Client: My target is a PemK-like protein from Schleiferilactobacillus harbinensis, and my binder is a nanobody.

Target sequence: METGDLCLFYVPYPEDSSGDGKTRPVAVLALSDGEHVLLYTVTTKYENKSATIKKQYAPIKQWQQAGLDHPSWIDVRGVLRVPRKLLEQRRVLWVGRLTAEDMTIWADYIRRRGKRA

Starting nanobody: QVQLVESGGGSVQAGGSLRLSCAASGSTISSYAMAWFRQAPGKGREGVAVISSSAYYADAVKGRFTISQDNAKNTLYLQMNSLKPEDTAMYYCAANVLFFPVGGRFIVLEVDYWGQGTQVTVSS

Backbone model:
């Protein structure tokens, strides 16, 4: 997994035993140490958010080229720091990859709103 | 923590070459994305090159500068060829760089450790 990859991330935590794990679309940001990544939540739920919340949602303008089925946004506050080995050990379904233009938009939103985990 | 000491700066004529070195201590540089930045008088600090699994360059230096590292010596290098007066700047080593690779270029989000800089002056 490299910076700009999109994947479906299963979260099989022991506290939720209701069946298969939950699938969460995420954008990957590789950390400098080569051992950890940041996973940013990708969502289609934008239209009903407040104007303040929308400022934290980086648009994926070329979502079809990136492999997504619907218009989508990256929530730059919805971040999880995980070991890279966790992605290798889980069922991670690769969706696609952000375009260079959308990676630039994402980086700009991180600089203004998000924080490094 | 990590300490970074740059060397190899100096004055050269346009068309000349210099090799900058950045000796690191306190941690192994192979564990980090490493970078060179520069700052000309009256301007902001700008990224020049980043190295991790691959090397990335600012457009202004592409084809003229080469970033490399020697893990045995824990040292980062910048080979600077075909120098121009606009390359005149204070050059800084940076460690633990968070960046987005975008094509052959890059966007830097954060830097954890900075060196104190070495001056490069290119006269016409």
């Amino acid at each position: 997994m490299e910076t700009g990859d999109l994947c479906l991330f299963y979260v099989p935590y022991p506290e939720d035993s209701s069946g298969d794990g939950k699938t969460r679309p995420v954008a990957v940001l590789a950390l400098s140490d080569g051992e950890h990544v940041l996973l940013y939540t990708v969502t289609t739920k934008y239209e009903n958010k407040s104007a303040t919340i929308k400022k934290q949602y980086a648009p994926i303008k070329q979502w079809q080229q990136a492999g997504l089925d619907h218009p989508s946004w990256i929530d730059v506050r919805g971040v999880l720091r995980v070991p890279r080995k966790l992605l290798e050990q889980r069922r991670v379904l690769w969706v696609g990859r952000l375009t260079a233009e959308d990676m630039t938009i994402w980086a700009d939103y991180i600089r203004r709103r998000g924080k490094r985990a | 923590q990590v300490q970074l000491v740059e060397s190899g700066g100096g004055s050269v004529q346009a068309g000349g070459s210099l090799r900058l070195s950045c000796a690191a201590s306190g941690s192994t540089i192979s564990s980090y994305a490493m970078a060179w930045f520069r700052q000309a008088p009256g301007k902001g600090r700008e990224g020049v090159a980043v190295i991790s699994s691959s090397a990335y360059y600012a457009d202004a230096v592409k084809g003229r500068f080469t970033i490399s590292q020697d893990n045995a010596k824990n040292t980062l290098y910048l080979q600077m060829n075909s120098l121009k007066p606009e390359d005149t700047a204070m050059y800084y080593c940076a460690a633990n760089v968070l960046f987005f690779p975008v094509g052959g270029r890059f966007i830097v989000l954060e830097v954890d450790y900075w060196g104190q800089g070495t001056q490069v002056t290119v006269s016409s």

Where is the site?

Consultant: It spans a helical stretch of the target from Ala100 to Arg111, strand residues including Leu29 and Leu38, and loop residues including Thr3, Leu31, Ser32 and Asp33. Numbering runs sequentially along each chain, without an antibody scheme. All structures and effects here are computed predictions, with no lab measurement behind them.

Client: What happens with isoleucine in place of Leu98 and threonine in place of Ile107, both in the binder's CDR3?

Consultant: The modelled interaction gets weaker. Originally, Leu98 rests against the target's Leu29 and Leu31, and Ile107 against its Thr104 and Ala107. The mutant cannot be placed reliably. Altered branching or lost nonpolar surface could be responsible.

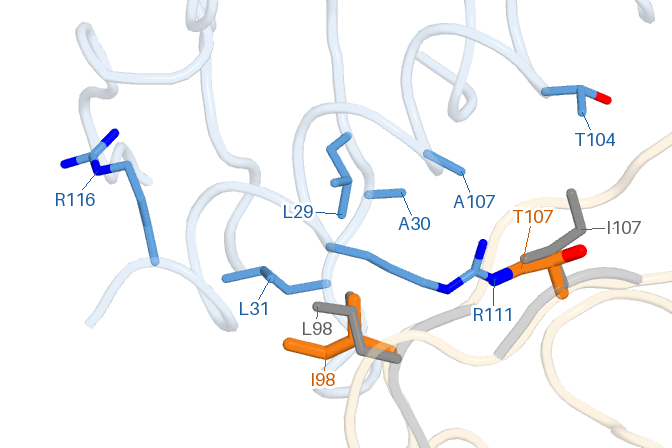
Isoleucine in place of Leu98 and threonine in place of Ile107, near target Leu29, Leu31, Thr104 and Ala107, with old side chains gray, new ones orange and target residues blue. Here and below, any dashes link polar atoms that lie close in one sampled model; the text counts only contacts that most of the models share.

Client: And phenylalanine in place of Asn96 with histidine in place of Val97, also in CDR3?

Consultant: The modelled interface improves greatly, making this the best design so far. Phe96 gives up asparagine's hydrogen bond to target Ser32. However, where valine only grazed that serine, His97 hydrogen-bonds to it, including backbone to backbone. Binder Ala33 loses its backbone bond to the serine, and Leu98 leaves target Leu29. The backbone pairing may anchor CDR3 better, though neither edit can take the credit alone.

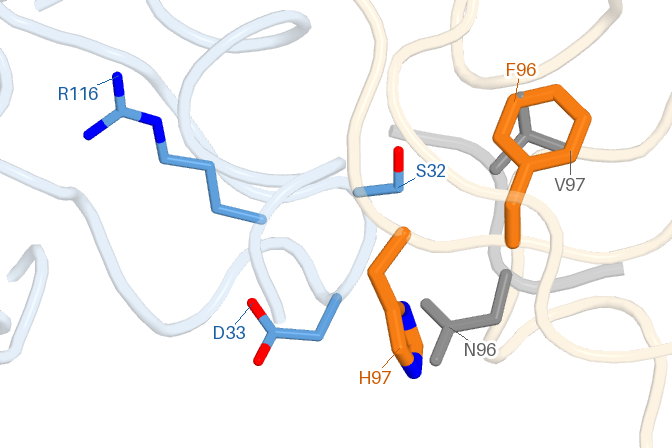
Phenylalanine in place of Asn96 and histidine in place of Val97, with target Ser32, Asp33 and Arg116.

Client: Keeping those, what about proline in place of Phe106 and tyrosine in place of Ile107 in CDR3?

Consultant: That pair is computed to be strongly unfavorable. Phe106 has no consistent target contact, Ile107 lies against the target helix at Thr104 and Ala107, and the mutant has no dependable docking position. Proline may distort the loop, or tyrosine may crowd the helix.

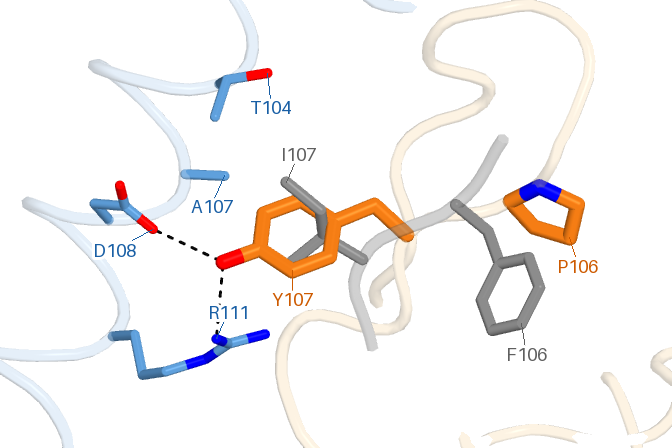
Proline in place of Phe106 and tyrosine in place of Ile107, with target Thr104, Ala107, Asp108 and Arg111.

Client: How does aspartate in place of the binder's Val108 fare?

Consultant: The modelled interaction gets much weaker. This CDR3 valine hydrogen-bonds through its backbone to target Arg111. Aspartate might seem a natural partner for arginine, but no credible complex emerges to show a salt bridge.

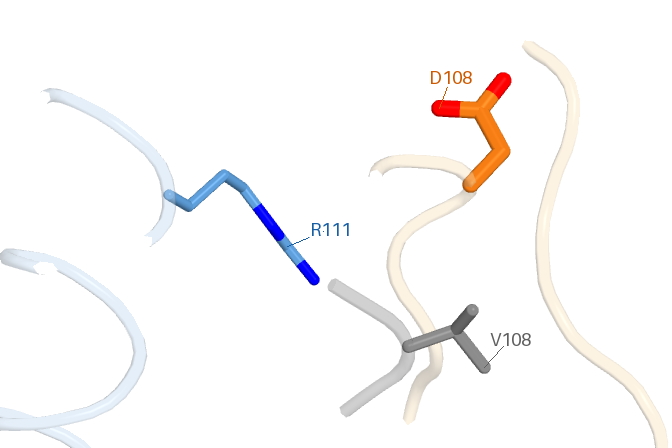
Aspartate in place of Val108, overlaid on the earlier pose beside target Arg111.

Client: What about tyrosine in place of Phe100 in CDR3?

Consultant: The modelled interface deteriorates sharply. Phe100 sits in a largely nonpolar patch formed by the target's Thr3, Leu29, Met103, Trp106, Ala107 and Ile110. With tyrosine the binder's placement becomes uncertain, perhaps because the added hydroxyl finds neither room nor a partner.

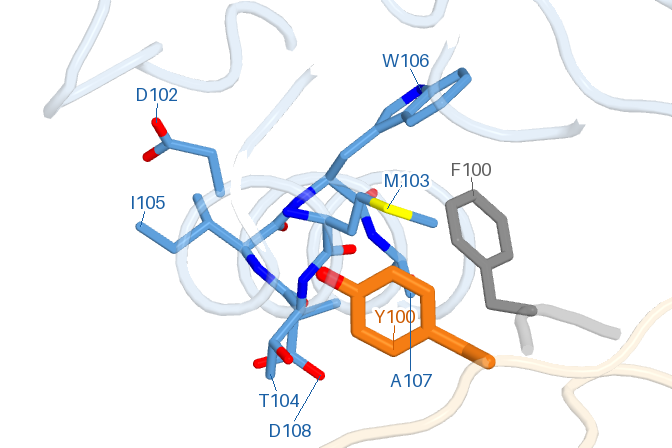
Tyrosine in place of Phe100, overlaid on the earlier pose near target Met103, Trp106 and Ala107.

Client: And serine in place of that same Phe100?

Consultant: It is computed to be highly unfavorable, again without a trustworthy pose. A small polar side chain would presumably leave bare the patch around target Met103 and Trp106 that the ring covers.

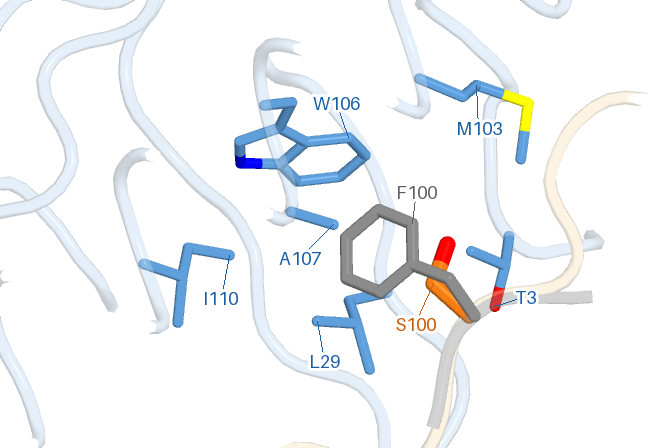
Serine in place of Phe100, overlaid on the earlier pose among target Thr3, Leu29, Met103, Trp106, Ala107 and Ile110.

Client: What does leucine in place of the binder's Val108 do?

Consultant: The modelled interaction becomes far weaker, and no settled pose remains to show the backbone bond to target Arg111. Since aspartate also fares badly, valine's compact shape, branched close to the backbone, may help hold the loop in position.

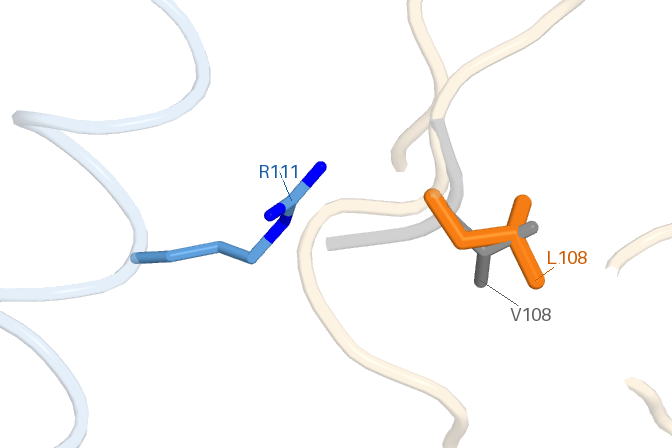
Leucine in place of Val108, with target Arg111.

Client: How about methionine in place of the binder's Phe100?

Consultant: The modelled interface improves, and this becomes the best design so far. Met100 keeps the ring's contacts with target Thr3, Met103, Trp106 and Ala107, while dropping Leu29 and Ile110. A flexible nonpolar chain may fit more comfortably, even though it touches less.

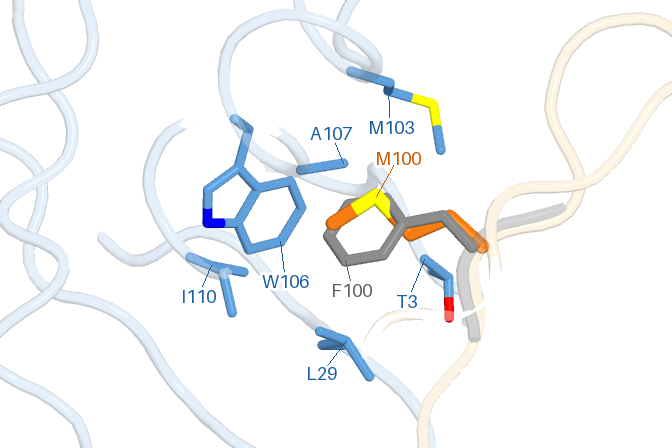
Methionine in place of Phe100, among target Thr3, Leu29, Met103, Trp106, Ala107 and Ile110.

Client: Building on that, what about tyrosine in place of Ser31 in CDR1 and lysine in place of Met100?

Consultant: Together they are computed to be very unfavorable. Binder Ser31 only brushes target Ser32 and Asp33, while Met100 fills the nonpolar patch. The mutant finds no convincing position. Burying lysine's charge is a plausible cause, although the tyrosine may contribute.

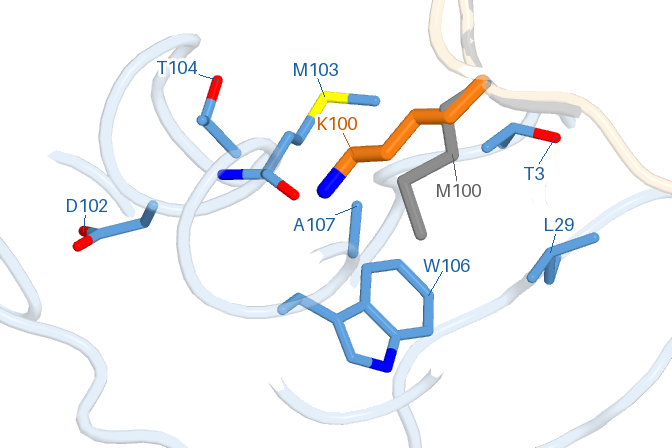
Lysine in place of Met100, overlaid on the earlier pose near target Thr3, Met103, Trp106 and Ala107.

Client: And asparagine in place of His97 with valine in place of Leu109, in CDR3?

Consultant: The modelled interaction gets weaker. Asn97 preserves the backbone bonding with target Ser32. Val109 retains leucine's contacts with target Ala107 and Ile110 and adds a backbone bond to Arg111, but binder Ile107 loses target Ala107. Smaller side chains may fit less snugly despite the added bond.

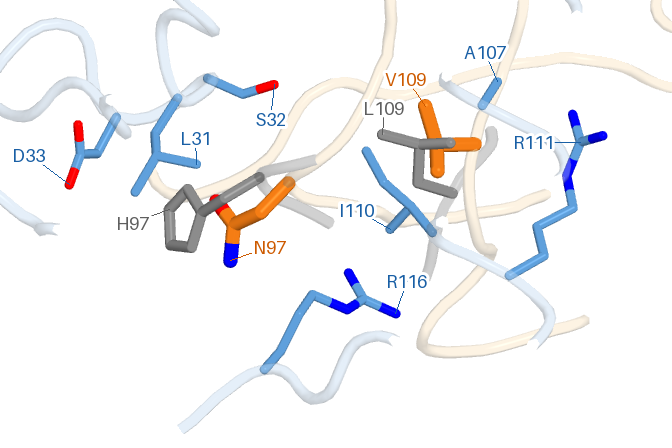
Asparagine in place of His97 and valine in place of Leu109, with target Ser32, Ala107, Ile110 and Arg111.

Client: What follows from leucine in place of the binder's Ile107?

Consultant: The modelled interface deteriorates a great deal. Leucine keeps target Thr104 but trades Ala107 for Arg111. Meanwhile, binder Leu98 loses target Leu31, and Met100 gains target Leu29. The two side chains are isomers, so shape seems to matter here, with the new branching perhaps shifting the loop.

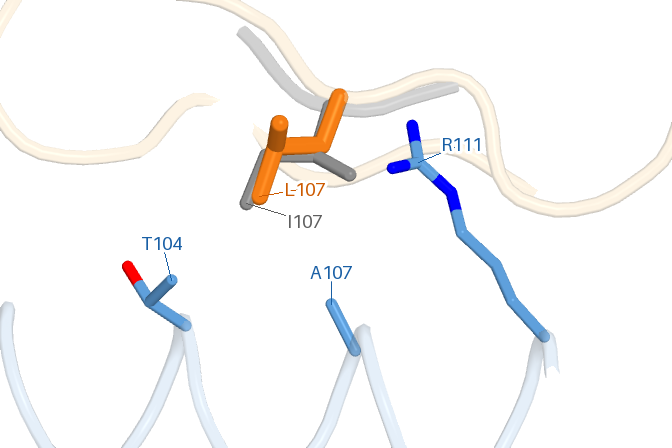
Leucine in place of Ile107, with target Thr104, Ala107 and Arg111.

Client: And alanine in place of Val102 in CDR3?

Consultant: That edit is computed to be unfavorable. Valine nestles against target Ala100 and Met103, whereas alanine only skims Ala100 and Thr104. Binder His97 gains target Leu31, and Met100 swaps target Thr3 for Leu29. Alanine is probably too short to cover this end of the helix.

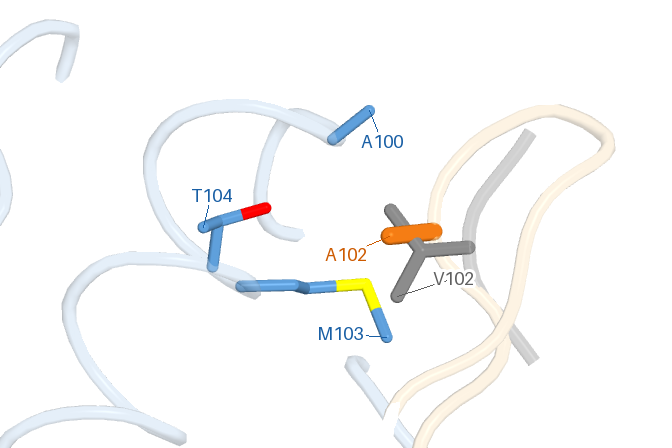
Alanine in place of Val102, with target Ala100, Met103 and Thr104.

Client: What about histidine in place of Ala33 in CDR1?

Consultant: The modelled interaction weakens. Histidine presses against target Ser32, which alanine hardly reaches. Binder Ser31 gains a backbone bond to that serine, one of His97's backbone bonds to it gives way to a side-chain bond, and Leu98 gains target Leu38. The added bulk may disturb the pairing with CDR3, but the contacts give no clear explanation.

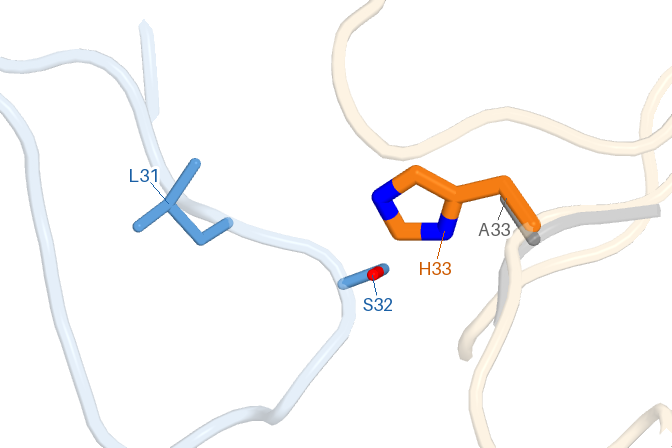
Histidine in place of Ala33, with target Leu31 and Ser32.

Client: How does glutamate in place of Pro101 in CDR3 compare?

Consultant: The modelled interface is essentially unchanged, so the proline stays. Either residue only grazes target Met103, which may explain why a charge is tolerated. Hydrogen bonds to target Ser32 rearrange, with binder Ala33 and Phe96 joining in, while Met100 loses target Thr3 and Ile107 loses target Thr104.

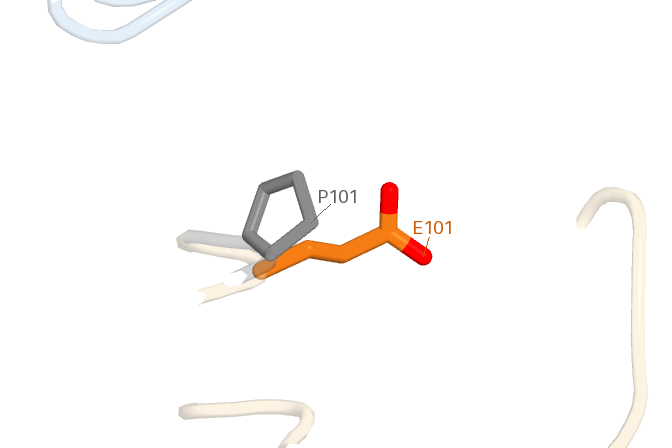
Glutamate in place of Pro101, with no target residue near enough to draw.

Client: And tyrosine in place of the binder's Ser31 with valine in place of its Leu98?

Consultant: The modelled interface deteriorates. Tyr31 turns a glancing contact into a firm one with target Asp33, and Val98 keeps target Leu31 while adding Leu29. Binder Met100 also gains Leu29 but loses target Met103, which may outweigh the gains. Because Tyr31 allows a pose here, lysine looks the likelier problem in the earlier pair.

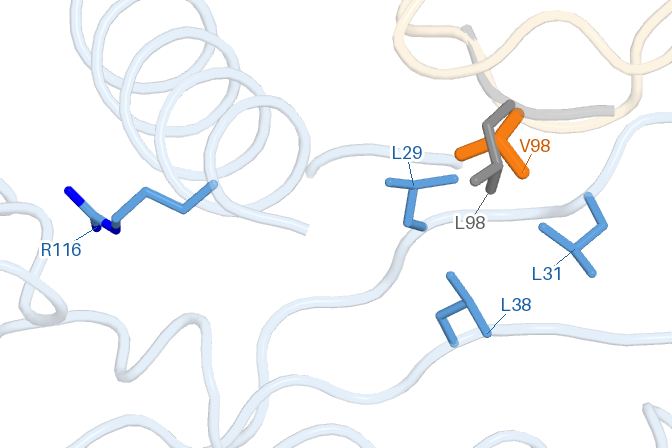
Valine in place of Leu98, with target Leu29, Leu31, Leu38 and Arg116.

Client: What about glycine in place of Tyr32 and leucine in place of Ala33, in CDR1?

Consultant: The modelled interaction gets considerably weaker. Both original residues touch target Ser32 only lightly, yet the mutant cannot be docked with any certainty. Glycine may loosen CDR1, or leucine may crowd the serine.

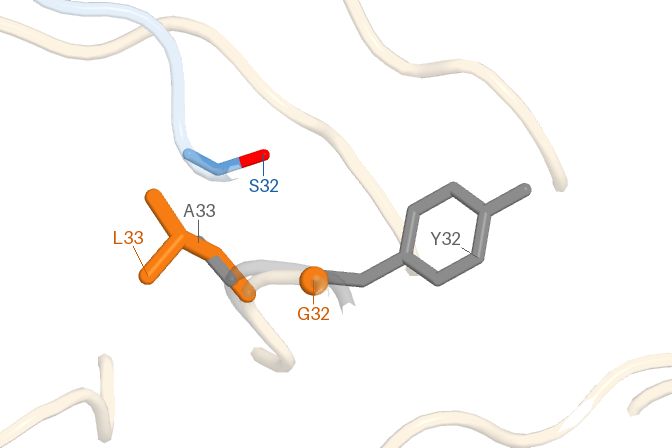
Glycine in place of Tyr32 and leucine in place of Ala33, with target Ser32.

Client: And phenylalanine in place of the binder's Leu98?

Consultant: It is computed to be severely unfavorable. The ring reaches target Leu29, Leu38 and Ile110 but abandons Leu31, leucine's partner. Its bulk may push the loop out of its preferred position.

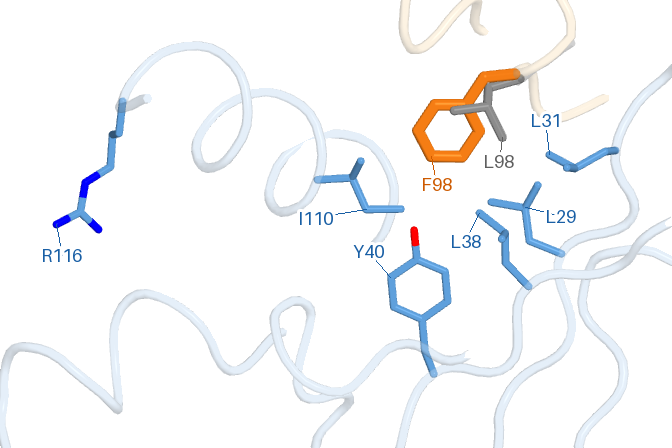
Phenylalanine in place of Leu98, with target Leu29, Leu31, Leu38 and Ile110.

Client: Which design is best overall?

Consultant: The one with phenylalanine in place of Asn96, histidine in place of Val97 and methionine in place of Phe100. Its modelled interaction is much stronger than the starting design's, though the predicted interface is only moderately confident.

Final nanobody: QVQLVESGGGSVQAGGSLRLSCAASGSTISSYAMAWFRQAPGKGREGVAVISSSAYYADAVKGRFTISQDNAKNTLYLQMNSLKPEDTAMYYCAAFHLFMPVGGRFIVLEVDYWGQGTQVTVSS

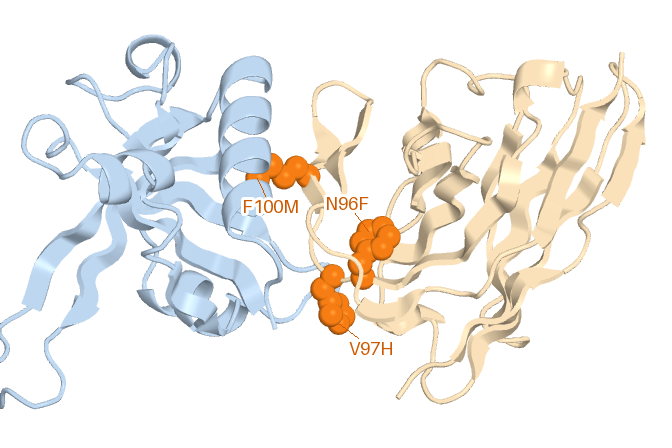
The final complex, with the target pale blue, the binder pale orange and side chains that differ from the start as orange spheres.

Client: So what does this target want from a binder?

Consultant: The predictions favor a CDR3 that pairs its backbone with target Ser32, here through His97 alongside Phe96, and lays well-fitted nonpolar side chains along the helix. At binder position 100 they favor methionine over phenylalanine, facing target Thr3, Met103, Trp106 and Ala107. They favor keeping Leu98 against target Leu31, Val102 against Ala100 and Met103, Ile107 against Thr104 and Ala107, and Leu109 against Ala107 and Ile110, with Val108 presenting its backbone to Arg111. Binder position 101 tolerates glutamate.

They argue against polar side chains at binder position 100, added bulk at 33 or 98, trimming 102, and even a conservative switch to leucine at 107 or 108. On this modelled surface, shape appears to matter more than extra contacts.